# Reading an antibody interface with HypA

Target, the hydrogenase maturation nickel metallochaperone HypA from Candidatus Desantisbacteria (possibly a single domain): MHESGIVKGILKKVIAEAQSNQAKKVLKIKLKAGSFEMLTSEHLQYHFSLLSKGSIAEDALIELEEFPGSGITIETLEVE

Starting antibody Fv: VH: QVQLKQSGPGLVQPSQSLSITCTVSGFSLTSYNVHWVRQSPGKGLEWLGVIFVDGSTDYNTPFTSRLSINKDNSKSQVFFKMNSLQSNDTAIYYCARSIAEEVYVFDYWGQGTLVTVSA VL: DILLTQSPVILSVSPGERVSFSCRASQSIDTDLHWYQQRTNGSPRLLIKYEFIPMSGIPSRFSGSGSGTDFTLSINSVESEDIADYYCQQSKQSPPTFGAGTKLELK

The predicted pose of the binder on its target:
Amino acid sequence: MHESGIVKGILKKVIAEAQSNQAKKVLKIKLKAGSFEMLTSEHLQYHFSLLSKGSIAEDALIELEEFPGSGITIETLEVE
Amino acid sequence: QVQLKQSGPGLVQPSQSLSITCTVSGFSLTSYNVHWVRQSPGKGLEWLGVIFVDGSTDYNTPFTSRLSINKDNSKSQVFFKMNSLQSNDTAIYYCARSIAEEVYVFDYWGQGTLVTVSA
Amino acid sequence: DILLTQSPVILSVSPGERVSFSCRASQSIDTDLHWYQQRTNGSPRLLIKYEFIPMSGIPSRFSGSGSGTDFTLSINSVESEDIADYYCQQSKQSPPTFGAGTKLELK
């Protein structure tokens, strides 16, 4: 539930950015997340793979860098 | 290349049964659900039912007494049968697939089978 | 059953114009709303799932927005190949239901 809502928010921003750059596929999404969010890259990857199936972000690799605190930001987006 | 190819008739007499075969390729029936949806002038697009990966089925309430969906995983075929057709069953009938986790998201559709029930 | 009401029934536009398709649900369906394109003599084609996620191969001029009960599909610059009927469909509860569609045509 918590991860599903976060993933939808991330995917929305990712798709908007990819489309504005006319990218054909999203390859990698690097995130920074506060430790208070209690997220793991495996759990995020699972929910992301489910939601992104059939889209330009399908199979995109999620990388997560943790920092002390709250919040989630997209650090980099690798596209082709 | 995902494909759903439909067989079946064009003209059906009142009170007879309709049978349509949906032959799939590019994916396995052990990994995807197959749904049936029809399109008519009176009711538009209308979901009829589903056969799940495990072979269980669910039917839209108005059709539970006359609709049967079966499949053969090894032949990549889904079988649609509806009994007691009347003129208001005239429609284009489609098979469509969904993944198990997104049960009602129909990502690929068959070409449709026009079924006309004579007056 | 959840009723989806699409408006308008027909959109008549010139190439290059921006258009918006409206879909309204009789109750909240969160983001469980999908958009399909159907060309003449064709089958429905899934364009956008979960209100905002375009399927692979869908041109970037298509976008979706909304949540709850009010949803919008937009084409920011209509091309002649976009002439079709457009349907919304909810997946929040069984039975899944469709709107009556909006026809897009050229002037």

The site combines helical target residues (K8, L11, K12, I15, Q19 and L50 to S52) with loop residues (Q22, A23 and K53 to I56). It offers hydrophobic side chains, positively charged lysines and exposed backbone. The starting antibody meets it mostly through light CDR-L2, helped by light T31, light K49 and heavy CDR-H3.

All structures and outcomes here are computed, and none is measured in the laboratory. Antibody residues are marked heavy or light and are numbered sequentially along each chain. Each round mutates the parent, meaning the best design so far, and is judged against it.

## Round 1

Is there reason to worry that light K49R + light F52Q harms binding?

Prediction: Yes, binding is predicted to worsen greatly. In the parent, framework residue light K49 hydrogen-bonds to the backbone of target L51 and K53, while light F52 in CDR-L2 lies against target K8, L11, K12 and I15. The variant cannot be placed reliably, so its contacts are unknown. Polar glutamine may be a poor substitute for a ring covering hydrophobic surface.

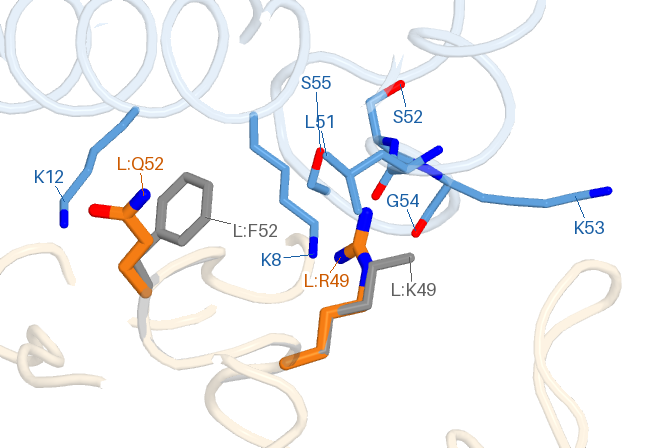
Light K49R + light F52Q overlaid on the parent's pose, with old side chains gray, new ones orange and target residues, including K8, K12, L51 and K53, blue. Each close-up shows one of several predicted models, with close polar atoms joined by dashes; only those that persist from model to model count as bonds in the text.

## Round 2

Would you expect light T31P + light K49F + light P54D + light S56R to destabilise the complex?

Prediction: Yes, the modelled complex is far less stable. In the parent, light T31 in CDR-L1 hydrogen-bonds to target K8, light P54 touches target I15, and light S56 bonds backbone to backbone with target G54. No dependable arrangement emerges for the variant, but proline and phenylalanine cannot supply the side-chain hydrogen bonds of light T31 and K49.

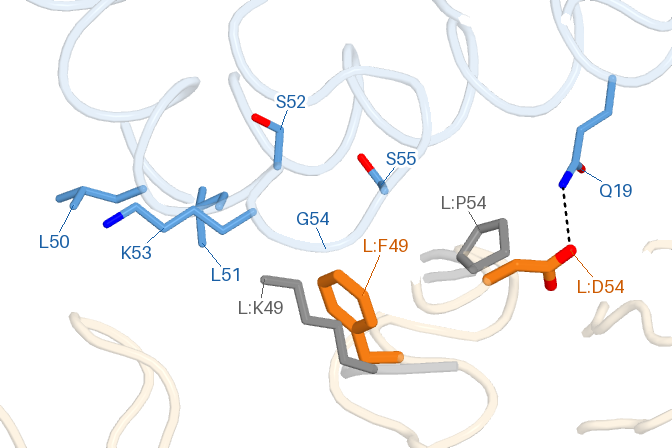
Light K49F + light P54D near target Q19 and L50 to S55.

## Round 3

Does heavy I99Y + light K49Q + light E51W + light P54Q lose or gain affinity?

Prediction: It loses predicted affinity. The parent's heavy I99, in CDR-H3, rests against target K53, and light E51 forms a salt bridge with target K12. Tryptophan cannot keep that charge pairing. Because light K49 and P54 change too, and the variant's position is uncertain, no single mutation can be blamed.

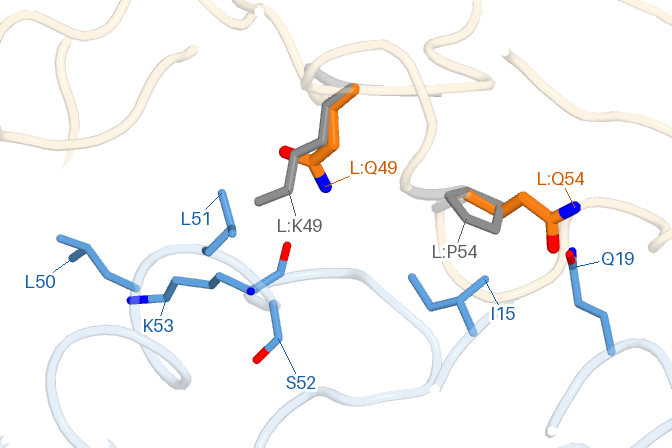
Light P54Q + light K49Q overlaid on the parent's pose near target I15, Q19, L51 and K53.

## Round 4

Would heavy I99L + light F52Y + light P54T + light S56G loosen the antibody's hold?

Prediction: Yes, the computed hold is much looser. The parent residues touch target K53, the helix from K8 to I15, and the loop at G54 and S55. Their replacements have no trustworthy placement. Added hydroxyls may suit the surface around target I15 poorly, and losing proline while gaining glycine could make CDR-L2 too flexible.

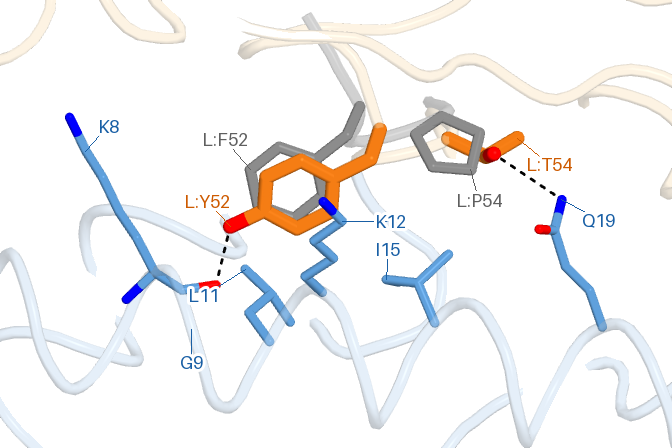
Light F52Y + light P54T beside target K8, L11, K12, I15 and Q19.

## Round 5

Is the heavy E101V + light I53F variant a stronger binder?

Prediction: No, it is predicted to be far weaker. Heavy E101 in CDR-H3 contacts target L50 in the parent, and light I53 nestles among target L11, I15 and L51. Both replacements are hydrophobic, yet the variant finds no convincing fit. A phenyl ring may be too bulky at light 53, though the valine could also be responsible.

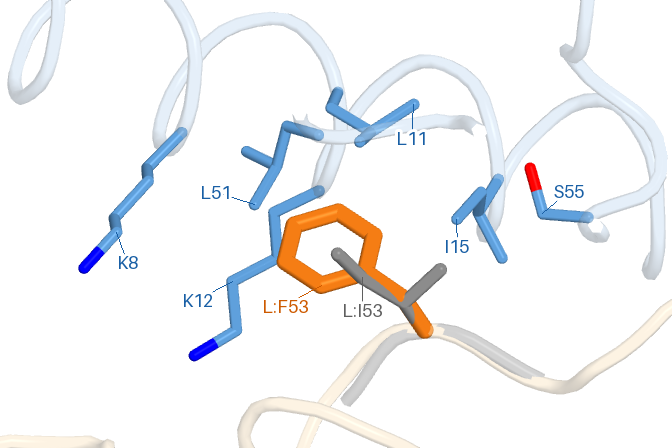
Light I53F overlaid on the parent's pose among target L11, I15 and L51.

## Round 6

Would the antibody bind better or worse after light Y50T + light S56R?

Prediction: Worse binding is expected. In the parent's CDR-L2, light Y50 leans on target L51, and light S56 meets target G54 and S55. The new contacts are unresolved. Arginine adds positive charge near a lysine-rich site, which may be unfavorable, but its effect cannot be separated from the threonine's.

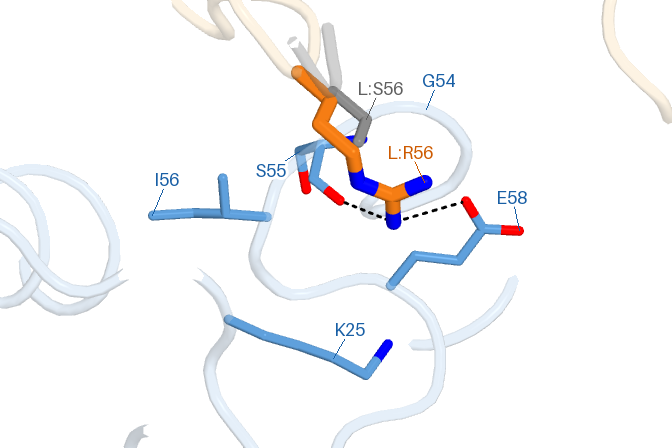
Light S56R near target K25, G54, S55, I56 and E58.

## Round 7

Should heavy Y32D + heavy E101L raise concern about binding?

Prediction: Yes, predicted binding declines. Heavy Y32 in CDR-H1 only grazes target K53 in the parent, and heavy E101 touches target L50. Aspartate near a lysine and leucine near a leucine look complementary, but the variant has no reliable placement to support either pairing. The contacts leave this loss unexplained.

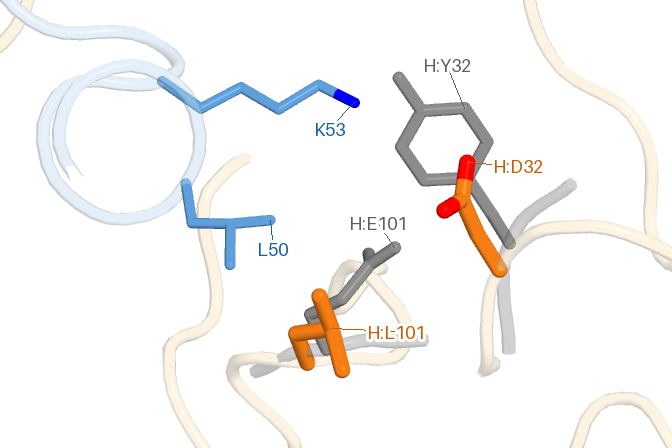
Heavy E101L + heavy Y32D beside target L50 and K53.

## Round 8

Is heavy E101I + light K49W + light P54L + light S56D likely to destabilise the complex?

Prediction: Yes, computed stability falls sharply. All four parent residues touch the target, at L50, the L51 and K53 backbone, I15 and G54 respectively. Where the variant sits is unclear. One plausible cost is replacing the slender, hydrogen-bonding light K49 with a bulky ring. The starting design remains the parent.

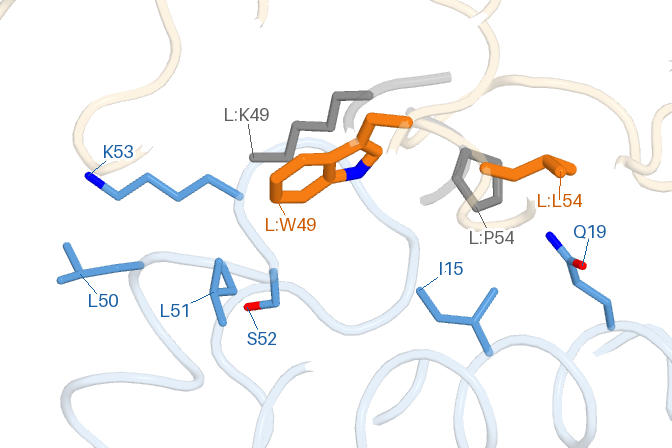
Light K49W + light P54L near target I15, Q19, L51 and K53.

## Round 9

Relative to the parent, does heavy F52R + heavy E101N + light T31S + light Y50N lose or gain affinity?

Prediction: It gains a great deal of predicted affinity, and all four mutations pass into the new parent. Where heavy E101 simply touches target L50, heavy N101 hydrogen-bonds to that residue's backbone and lies against target K53. An amide can donate a hydrogen bond that a carboxylate cannot, which may contribute.

Light S31 keeps the bond to target K8, and light N50 keeps the contact with target L51. Heavy 52, in CDR-H2, has no lasting target contact before or after. No mutation is tested alone, so the gain belongs to the set.

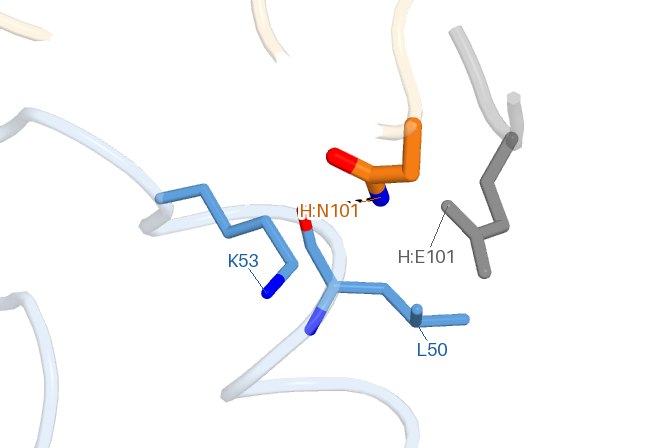
Heavy E101N beside target L50 and K53.

## Round 10

Would you expect heavy S31G + heavy N101E + heavy E102L + light D30G to loosen the grip on HypA?

Prediction: Yes, the modelled grip loosens. Heavy 101 loses both its bond to the target L50 backbone and its contact with target K53. Heavy 102 gives up a faint touch on target L50 and L51. Heavy 31 and light 30 make no persistent contact in either design, so reduced CDR-H3 engagement is a reasonable explanation.

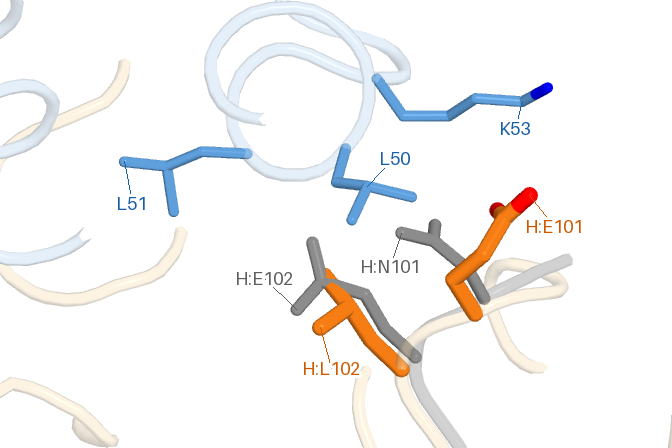
Heavy N101E + heavy E102L near target L50, L51 and K53.

## Round 11

Does heavy D58S + heavy N101E + light S31T + light N50Y make a stronger binder?

Prediction: No, it is computed to be weaker. Heavy E101 touches target L50 but lacks the asparagine's hydrogen bond. Light T31 and Y50 retain the contacts with target K8 and L51, and heavy 58 in CDR-H2 has no steady contact either way. The parent's backbone bond between light P54 and target I56 also disappears, suggesting effects beyond the mutated positions.

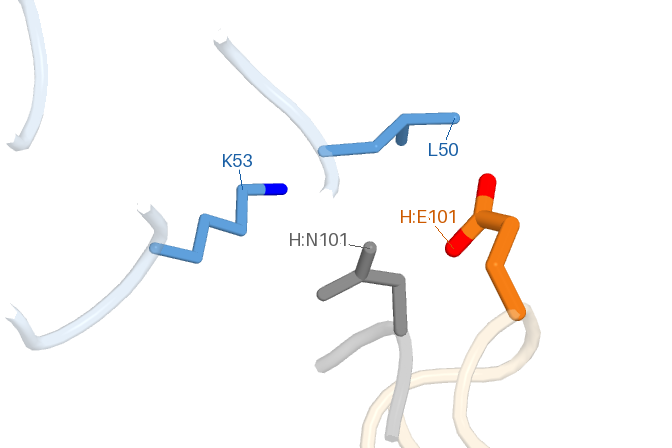
Heavy N101E beside target L50 and K53.

## Round 12

Is binding better or worse with light K49E + light F52V?

Prediction: Modelled binding is much worse, with no clear binding geometry. Glutamate cannot donate the hydrogen bonds that light K49 gives to the backbone of target L51 and K53. Valine probably covers less of the target helix from K8 to I15 than light F52 does. Either change could account for the loss.

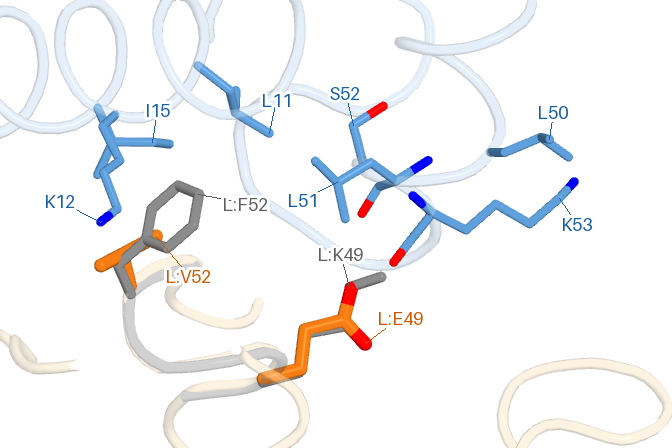
Light K49E + light F52V overlaid on the parent's pose near target L11, K12, I15, L51 and K53.

## Round 13

Might heavy A100H + heavy N101E damage binding?

Prediction: Yes, binding is expected to weaken. Heavy 100 in CDR-H3 makes no stable target contact as alanine or histidine. Heavy 101 trades its backbone hydrogen bond and its contact with target K53 for a simple touch on target L50. Together with rounds 10 and 11, this suggests that asparagine is preferred to glutamate, although other mutations always accompany the swap.

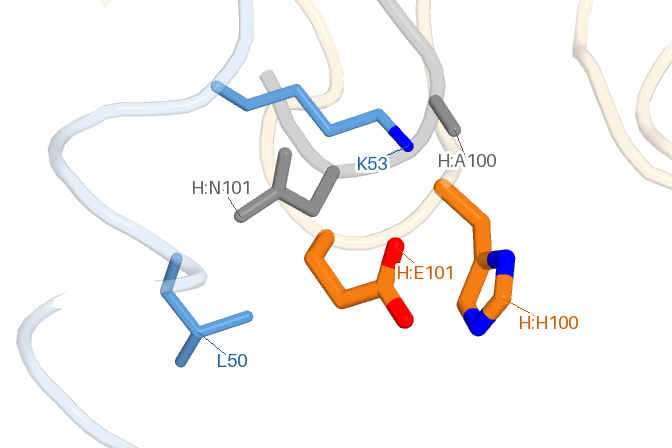
Heavy N101E + heavy A100H near target L50 and K53.

## Round 14

Would light N50S + light M55H make the complex less stable?

Prediction: Yes, it is predicted to be far less stable. In the parent, light N50 contacts target L51 and light M55 lies over target G54. The variant cannot be positioned with confidence. Serine may be too short, or a rigid, polar histidine may follow the target loop less well than flexible methionine.

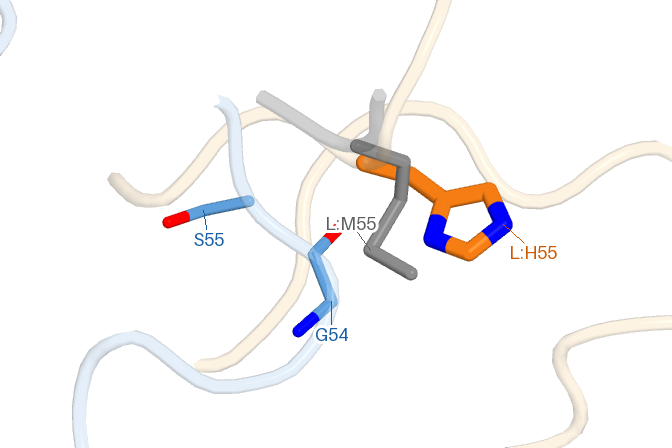
Light M55H beside target G54 and S55.

## Round 15

Does affinity rise or fall with light S31A + light P54R?

Prediction: Computed affinity falls steeply. Alanine lacks the hydroxyl with which light S31 can bond to target K8. Light P54 touches target I15 and bonds backbone to backbone with target I56, and arginine may fail to preserve that loop shape. Both explanations are inferences, since the variant's contacts are undetermined.

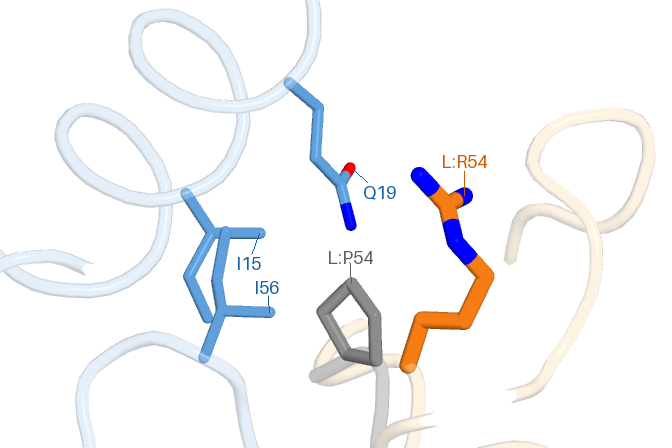
Light P54R near target I15, Q19 and I56.

## Round 16

Would you expect light K49S + light P54V to slacken the hold on the target?

Prediction: Yes, the predicted hold is far looser, and no settled arrangement emerges. Serine is probably too short to reach the backbone of target L51 and K53 as light K49 does. Valine remains hydrophobic, which should suit target I15, but it lacks the proline ring that may position the backbone for target I56.

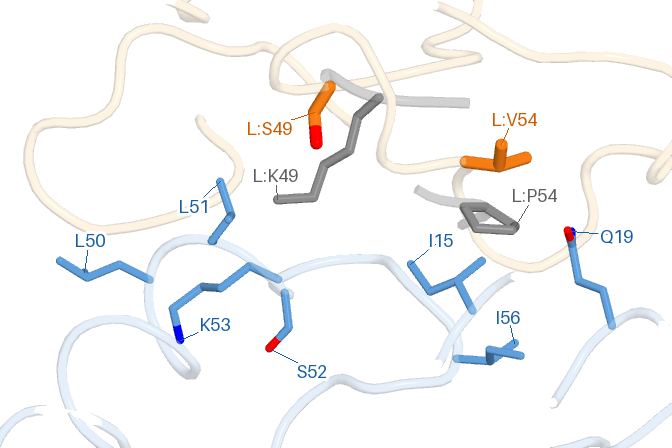
Light P54V + light K49S near target I15, L51, K53 and I56.

## Round 17

Is the light I53L + light Q93S variant a stronger binder?

Prediction: Yes, it is predicted to be stronger, and both mutations are kept. The parent's light I53 contacts target L11 and L51, whereas light L53 contacts target I15, L51 and S55. Leucine is the same size but branches farther from the backbone, which may fit this patch better. Light 93 in CDR-L3 has no lasting target contact either way, although an indirect contribution remains possible.

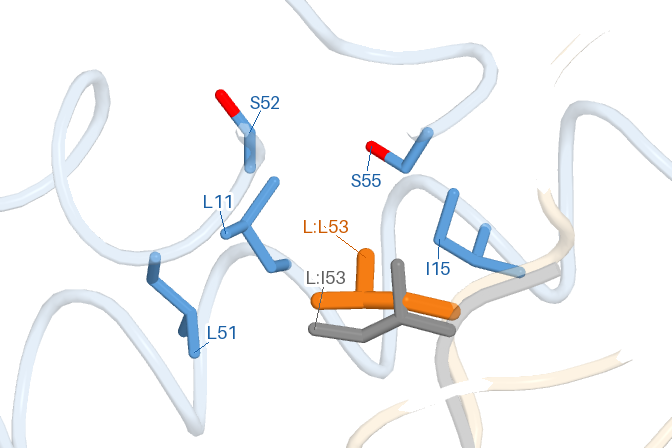
Light I53L among target L11, I15, L51, S52 and S55.

## The resulting design

The best design comes from round 17 and is predicted to bind far better than the start. It carries heavy F52R + heavy E101N + light T31S + light Y50N + light I53L + light Q93S.

Final sequence: VH: QVQLKQSGPGLVQPSQSLSITCTVSGFSLTSYNVHWVRQSPGKGLEWLGVIRVDGSTDYNTPFTSRLSINKDNSKSQVFFKMNSLQSNDTAIYYCARSIANEVYVFDYWGQGTLVTVSA VL: DILLTQSPVILSVSPGERVSFSCRASQSIDSDLHWYQQRTNGSPRLLIKNEFLPMSGIPSRFSGSGSGTDFTLSINSVESEDIADYYCQQSKSSPPTFGAGTKLELK

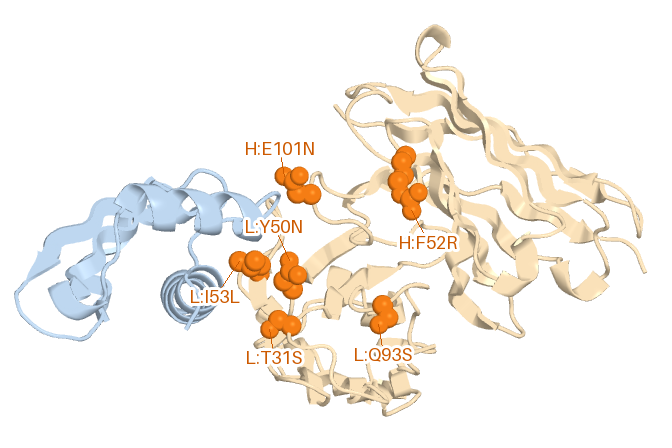
The whole final complex, with the target pale blue, the antibody pale orange and side chains that differ from the start as orange spheres.

## What HypA wants from a binder

The predictions favor an interface centred on light CDR-L2. Aromatic light F52 covers target K8, L11, K12 and I15, while aliphatic light L53 meets target I15, L51 and S55. Light P54 touches target I15 and bonds to the I56 backbone, flexible light M55 lies over target G54, and light N50 rests against target L51.

Around this core, they favor specific polar partners: acidic light E51 for target K12, a small hydroxyl at light 31 for target K8, light K49 for the target L51 and K53 backbone, and light S56 for the target G54 and S55 backbone. In the final design, light framework residues S60 and F62 also reach target Q22 and Q19.

On the heavy chain, hydrophobic I99 contacts target K53. Designs with asparagine at heavy 101 fare better than those with glutamate, although its hydrogen bond is not among the final design's contacts.

The predictions disfavor combinations that replace light K49, F52 or P54, put arginine at light 56 or phenylalanine at light 53, or make heavy 101 hydrophobic. Every round changes several residues at once, so these cautions are firmer for the combinations than for any single mutation.